An arginine on one of the target's strands stands out at this site, offering a binder both a positive charge and a long aliphatic stem beside a patch of valines and leucines. The target is a tRNA-binding domain-containing protein from Ostreococcus sp. 'lucimarinus', and the binder is a 68-residue minibinder. Every structure and outcome here reflects how a computer model sees the interface, and none comes from an experiment.

Target sequence: MSDDDDDDGAPLCCGEILARVAIDGHDALRLLTIDCGGDAPLKIATNAPNVDVGKKIVVARAGATLRDGTRVTARRVGGVVSEGVVCDSTMVGWSGGGAGTAALLPRDHAVGARAPKTRPRLDGKTTDEGARDAAARETQKAREREEKKAALAAKRAARDAKKAAKKDGES

Starting binder: SLSDDEARYEFIRRLKKAKRKEGIELLKRYYRERNRSPFSQYQFYAIANWAEDNGLDFDELIKEVRAQ

A model of the two together, with the target as the first chain:
């Protein structure tokens, strides 16, 4: 891939998975057909477990430069040419993501667009909406814990009251 | 001890410096010690690069490593 407009290599980009097929003899590998916004989709071999048709992922195309300075090129893998790398969160530079799984993008991220600087939500909510929803869930969990504590304390108090009444009645 | 991310990057660093025989033994040891799980995305790419740089067929290399 020629990089006429880029001095530092192709940027990491959004790719939409159009197909996922087995690679003969390689149970852990899949060959993906990925629309990255160019004239033709790319073929990329990957071991990422969380890839499926319709998902959007971060792709390092041939010509991209990885965080350690390595330039991506097309390579044979599993008997097929792989035209890039499916990125994980550490390759993109995201916090909070896993190293062994594909870095996922939400459905509304434009195919071919640059990967965002921070890990996006996949449910379409804004960061503020997500934080509000998470806080509500934590509040609900805390409320449920306090209700459970109160129920247990009530059971203990009832048992202790029953014990005390029985003791007083044994005169 | 090292996190899984640190161990993966340390593996990649060592592999990039390894001569052919040393690299094969490093791959075999890593595969055994890391529960024979699939390689991470960057490990996958690094191994492919290393194999090509050392005149090794990627498919044959992975078959040999997995046969342990």
């Amino acid at each position: 891939m020629s990089d006429d407009d880029d001095d530092d290599g192709a940027p990491l980009c959004c790719g939409e998975i159009l197909a996922r097929v087995a690679i003969d003899g390689h149970d852990a590998l899949r060959l993906l057909t990925i629309d990255c916004g160019g004239d033709a989709p790319l073929k990329i071999a990957t071991n990422a477990p969380n890839v499926d048709v319709g998902k959007k992922i971060v792709v390092a195309r041939a010509g991209a430069t990885l965080r350690d300075g390595t330039r991506v090129t097309a390579r044979r893998v599993g008997g097929v040419v792989s035209e890039g790398v499916v990125c994980d969160s550490t390759m993109v530079g995201w916090s909070g993501g896993g190293a062994g799984t594909a870095a996922l993008l939400p459905r509304d991220h434009a195919v071919g667009a640059r990967a965002p600087k921070t890990r996006p939500r996949l449910d379409g909510k804004t960061t503020d909406e997500g934080a509000r929803d998470a806080a509500a869930r934590e509040t609900q969990k805390a409320r449920e814990r306090e209700e459970k504590k109160a129920a247990l304390a009530a059971k203990r108090a009832a048992r202790d009251a029953k014990k005390a009444a029985k003791k007083d009645g044994e005169s | 001890s090292l996190s899984d991310d640190e161990a993966r990057y340390e593996f990649i660093r060592r592999l990039k410096k390894a001569k052919r025989k040393e690299g094969i033994e490093l791959l075999k040891r890593y595969y055994r010690e890391r529960n024979r799980s699939p390689f991470s995305q960057y490990q996958f790419y690094a191994i492919a690069n290393w194999a090509e740089d050392n005149g090794l067929d990627f498919d044959e290399l992975i078959k040999e490593v997995r046969a342990q």

That arginine is the target's R75. The binder meets the site mainly through helix 3, which carries Q41, Y42, F44, Y45, N49 and E52, with support from helices 1 and 4. Each variant is built on the incumbent, the best design so far, and compared with it.

The first mutation is Y45D. The binder's tyrosine lies against the target's L66, V72 and V85 and hydrogen-bonds to the backbone of R71 and T73. Predicted binding is greatly reduced, and the model cannot place the variant with confidence. A short, charged aspartate probably can neither cover that hydrophobic patch nor reach the backbone beyond it.

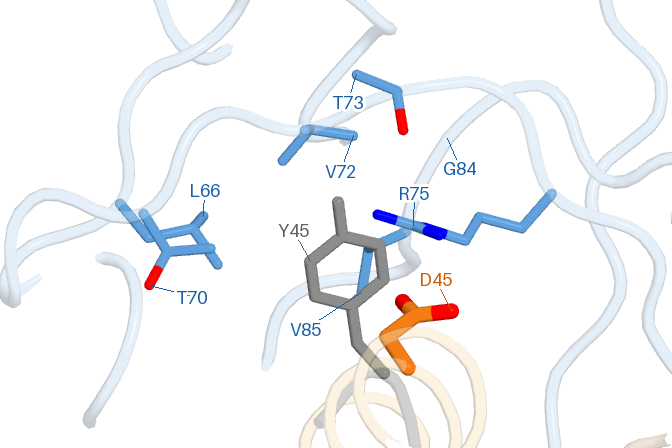
Y45D laid onto the earlier pose near target L66, V72, T73 and V85, with the old side chain gray, the new one orange and target residues blue. Each close-up shows one of several predicted models, with close polar atoms joined by dashes; only those that persist from model to model count as bonds in the text.

S40G and Q41F come as a pair. The binder's S40, in the loop before helix 3, rests on target A99, while Q41 hydrogen-bonds to the target's T46 and N47 and sits against its A48, V86 and D88. The variant ranks lower, with no reliable pose. A rigid ring may fit poorly at 41, or glycine may loosen the loop; the two effects cannot be separated.

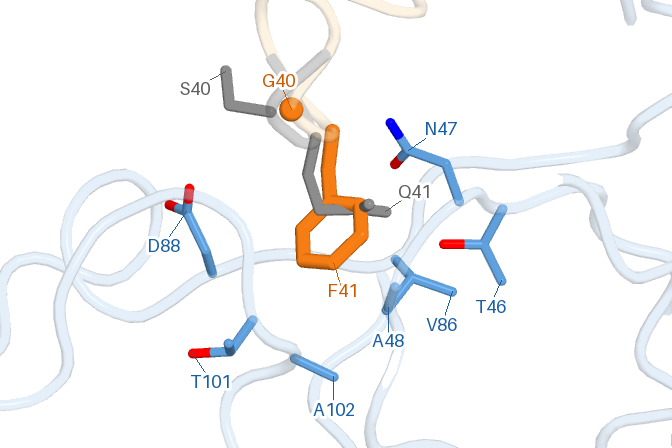
Q41F and S40G, with target T46, N47, A48, V86 and D88.

Q41R with N49D changes the same glutamine and also the binder asparagine that hydrogen-bonds to and leans on target R75. This pair ranks far lower, and its placement is uncertain. An aspartate near R75 looks reasonable on paper, as does an arginine near target D88, but burying either charge may cost more than pairing it returns.

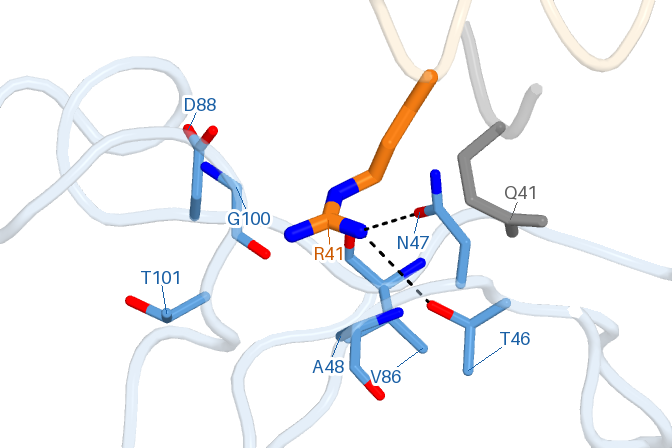
Q41R, with target T46, N47, V86 and D88.

Y45R and F58Q replace the tyrosine on the target's L66, V72 and V85 and a helix 4 phenylalanine that contacts target V77. Predicted binding is reduced, and no trustworthy complex emerges. Both mutations put polar groups where aromatic rings covered hydrophobic surface, so either could be responsible.

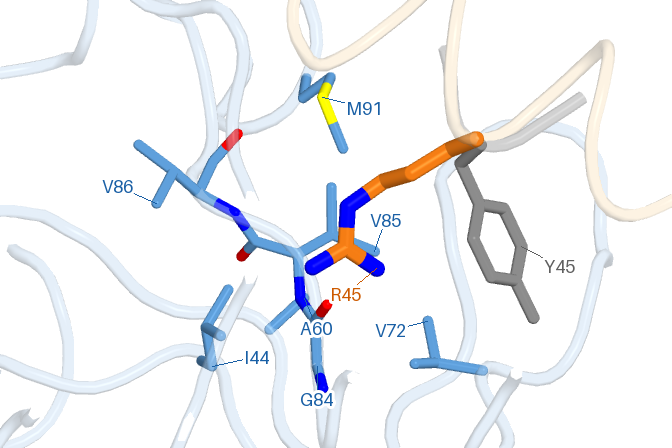
Y45R laid onto the earlier pose, with target V72, V85, V86 and M91.

The next variant combines D5V, at a helix 1 residue that only grazes target T90, with S40E, at the serine on target A99. It ranks lower and has no dependable pose. A glutamate at 40 might be repelled by the target's nearby D88, though the valine could also contribute.

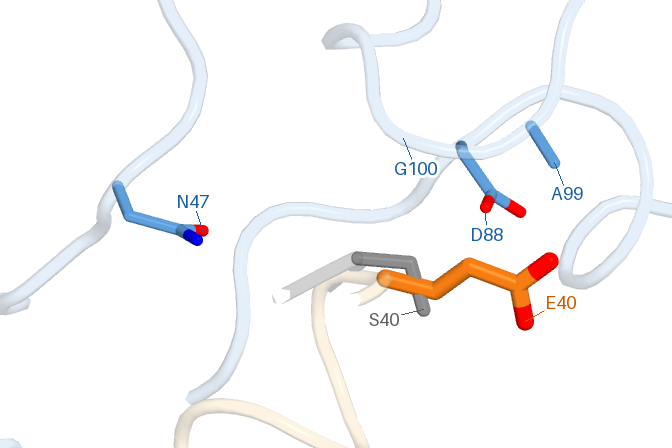
S40E, with target N47, D88, A99 and G100.

F44L alone alters the binder ring that nestles among the target's L29, A45, N47 and V77. Predicted binding is reduced, and the model is unsure where the binder sits. Leucine is still hydrophobic, so the loss suggests that this spot needs the size or flat face of phenylalanine.

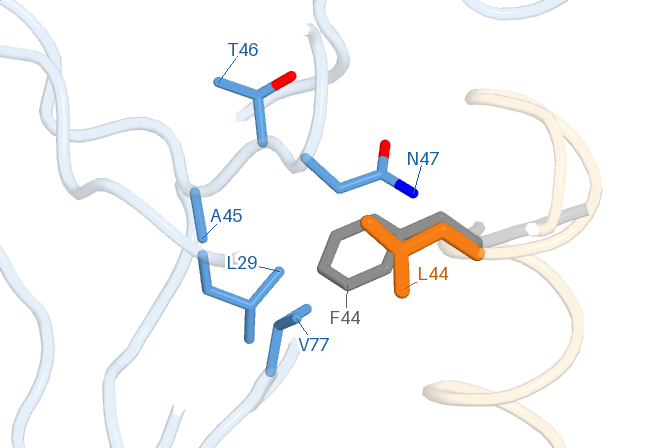
F44L, with target L29, A45, N47 and V77.

F44A removes that ring again, this time with E52V, at the binder glutamate that lies along target R75 and forms a salt bridge with it. The variant falls far below the incumbent, without a credible pose. Emptying the space beside L29 and V77 while giving up the charge pair probably weakens both anchors, though their shares are unknown.

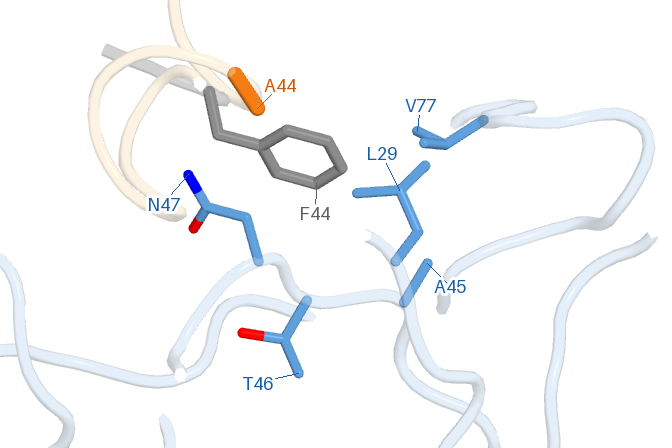
F44A laid onto the earlier pose, with target L29, A45, N47 and V77.

Q41L arrives with A48V. The glutamine is the one bonded to target T46 and N47, and the binder's own A48 only brushes target V77. Predicted binding is greatly improved, and this becomes the incumbent. L41 settles among the target's N47, A48, V86, C87, D88, G100 and T101, and its backbone hydrogen-bonds to D88 and to the backbone of A99. The binder's V48 reaches target R75 and V77, and Y45 now also leans on R75. Snugger nonpolar packing seems to outweigh the glutamine's lost hydrogen bonds, but the credit belongs to the pair.

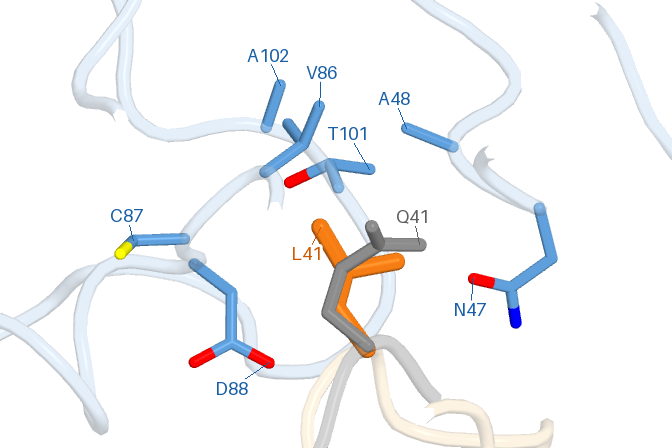
Q41L, with target N47, A48, V86, C87, D88 and T101.

On this background, S40R replaces the serine resting on target A99. The variant ranks far lower. The arginine touches A99 and G100 but makes no salt bridge with D88. Elsewhere the binder's R8 leaves A99, K16 loses its hydrogen bond to target T70, and Y45 finds new backbone partners. The long, charged side chain may be nudging the whole binder out of its seat.

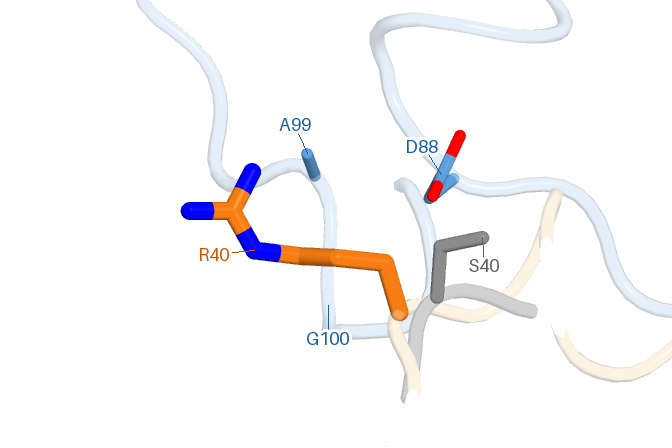
S40R, with target D88, A99 and G100.

F39T and F58T exchange two binder phenylalanines for threonine. F39 makes only glancing contact with target N47 and G100, whereas F58 lies on H26 and V77. Predicted binding drops sharply. T39 just skims G100, T58 has no lasting contact with the target, and the binder's V48 comes off R75. Uncovering H26 and V77 is a plausible cause, although F39 may also help hold its loop in shape.

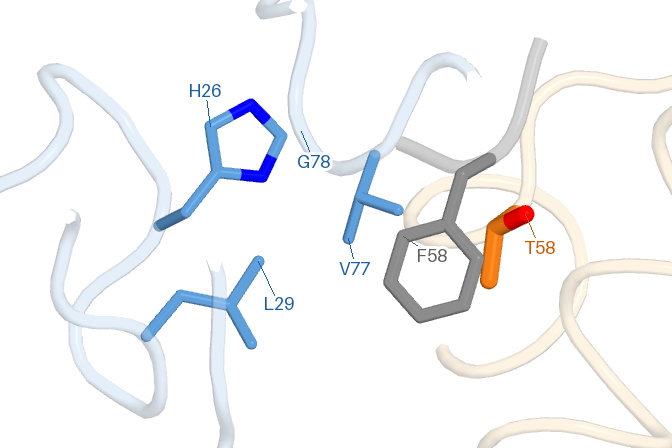
F58T, with target H26, L29, V77 and G78.

Y42E changes a binder tyrosine that contacts the target's L66, D68 and M91 and hydrogen-bonds to D68. It ranks higher and is carried forward. The glutamate keeps M91 and forms a salt bridge with target R67, while on helix 1 the binder's Y9 and K16 gain contacts with D68. The new charge pair, perhaps helped by that closer fit, apparently more than pays for putting an acid near D68.

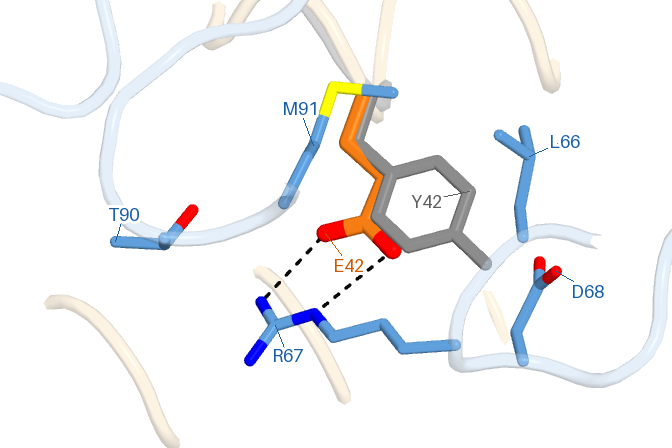
Y42E, with target L66, R67, D68 and M91.

L41E and E52Q are tried together. The leucine fills the pocket running from the target's A48 and V86 to G100, T101 and A102, and E52 pairs with R75 and hydrogen-bonds to the backbone of R76. Predicted binding is greatly reduced. E41 makes hydrogen bonds around target T46, N47 and A48 but lets go of D88 and the loop from A99 to A102. Q52 still hydrogen-bonds to R75, yet the salt bridges to it from binder positions 52 and 53 are gone. Both a charge in the pocket and less charge facing R75 could hurt.

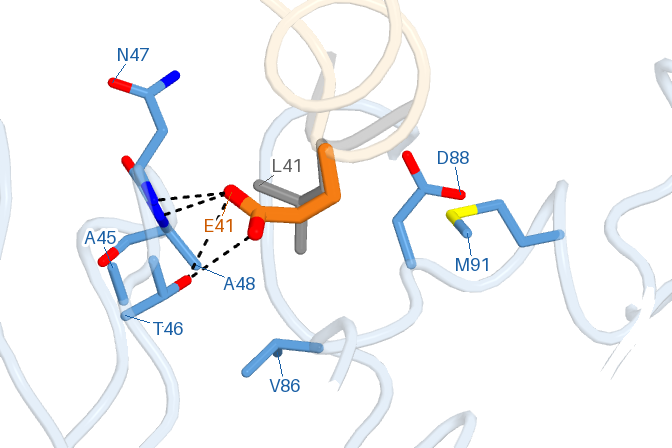
L41E, with target T46, N47, A48, V86 and D88.

E52D shortens that same partner of target R75 and the R76 backbone by one carbon. The variant ranks lower. The aspartate forms salt bridges with both R75 and R76, but the backbone bond disappears, and the binder's F39, S40 and L41 lose contacts with target N47 and A99. Perhaps the shorter side chain pulls the helix toward the arginines at the expense of its other end.

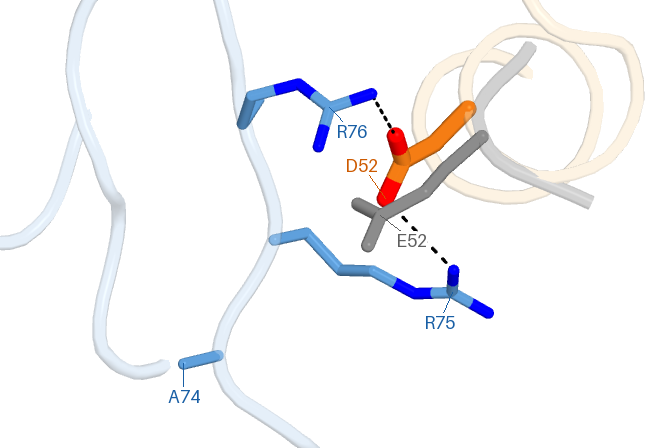
E52D, with target A74, R75 and R76.

N49V is paired with I62M. The binder's asparagine hydrogen-bonds to target R75, and I62 in helix 4 makes no consistent contact with the target. Predicted binding is improved, and the incumbent takes on both mutations. V49 sits against target T70 and R75, and the binder's D59 regains a hydrogen bond to the backbone of G78, although L41 and E52 give up some contacts. Valine may suit the arginine's aliphatic stem. M62 also stays off the target, but an effect through the binder's own fold cannot be excluded.

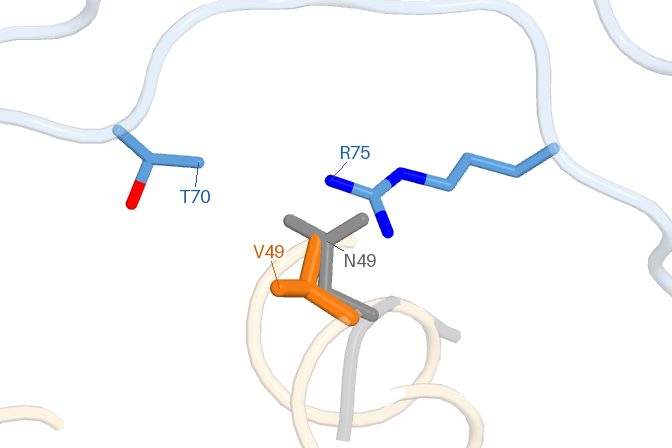
N49V, with target T70 and R75.

S40F puts a ring in place of the serine on target A99. Predicted binding is essentially unchanged, so serine stays. The phenylalanine covers A99 and G100, while the binder's L41 gains target C87 but loses T101, A102 and its backbone bond to A99. Gains and losses seem to cancel. Since a ring is tolerated, size alone probably does not explain the earlier result with arginine.

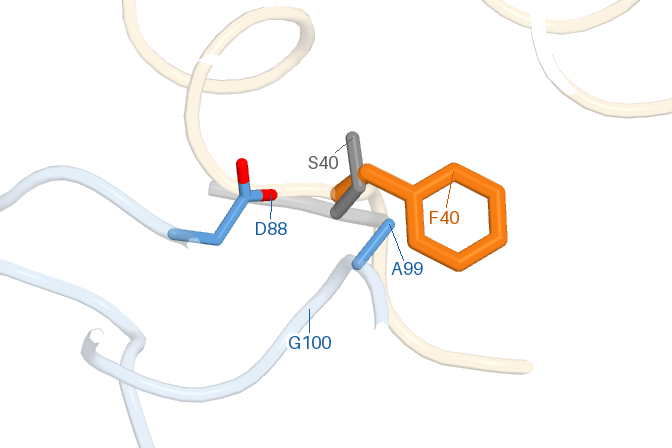
S40F, with target D88, A99 and G100.

S40D with L41I alters that serine and the neighbouring leucine, which contacts the target's A48, V86, D88 and G100 to A102. This variant ranks lower. D40 makes only fleeting contact with target N47 and G100. I41 keeps the target's A48, G100 and T101 but loses V86, D88, A102 and the backbone bond to A99. Isoleucine branches closer to the backbone and may fill the pocket less well, and the acid at 40 may add a penalty of its own.

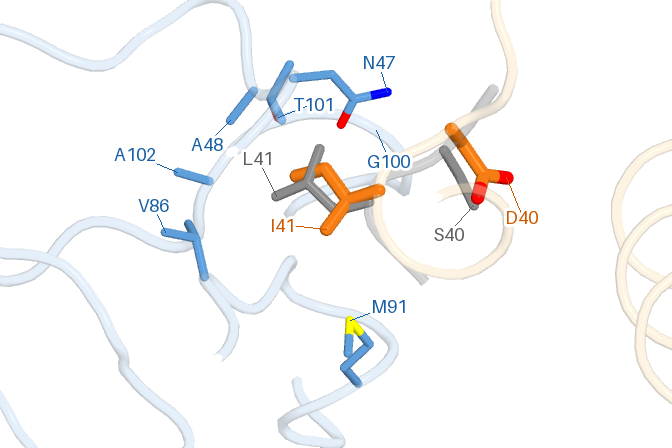
L41I and S40D, with target N47, A48, V86, G100, T101 and A102.

The best design overall carries Q41L, Y42E, A48V, N49V and I62M. It ranks far higher than the starting binder, and its interface is modelled with confidence.

Final binder: SLSDDEARYEFIRRLKKAKRKEGIELLKRYYRERNRSPFSLEQFYAIVVWAEDNGLDFDELMKEVRAQ

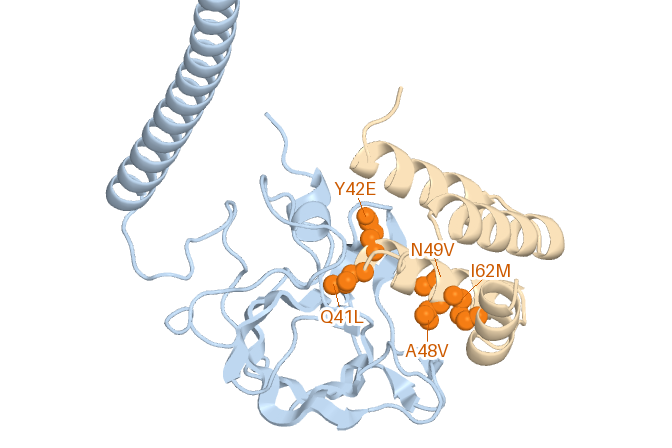
The final complex, with the target pale blue, the binder pale orange and the side chains that differ from the start as orange spheres.

For this target, the predictions favor a hydrophobic face on helix 3 with acids at its edges. The binder's F44 belongs against target L29 and V77, and Y45 over L66, V72 and V85; each ranks above a smaller replacement tried on its own. Leucine at 41 suits the pocket between target V86 and the loop around T101, valines at 48 and 49 lie against R75, and F58 covers V77, though the evidence for these comes from paired mutations. At the edges, the model prefers glutamate at 42 for target R67, and glutamate over aspartate at 52 for R75. Position 40 accepts a neutral serine or phenylalanine.

The things to avoid are smaller or polar replacements for the aromatics at 44, 45 and 58, and charges at 40, 41 or 45, since every variant with such a change ranks lower. An extra hydrogen bond or salt bridge is not enough to improve predicted binding when packing is lost elsewhere.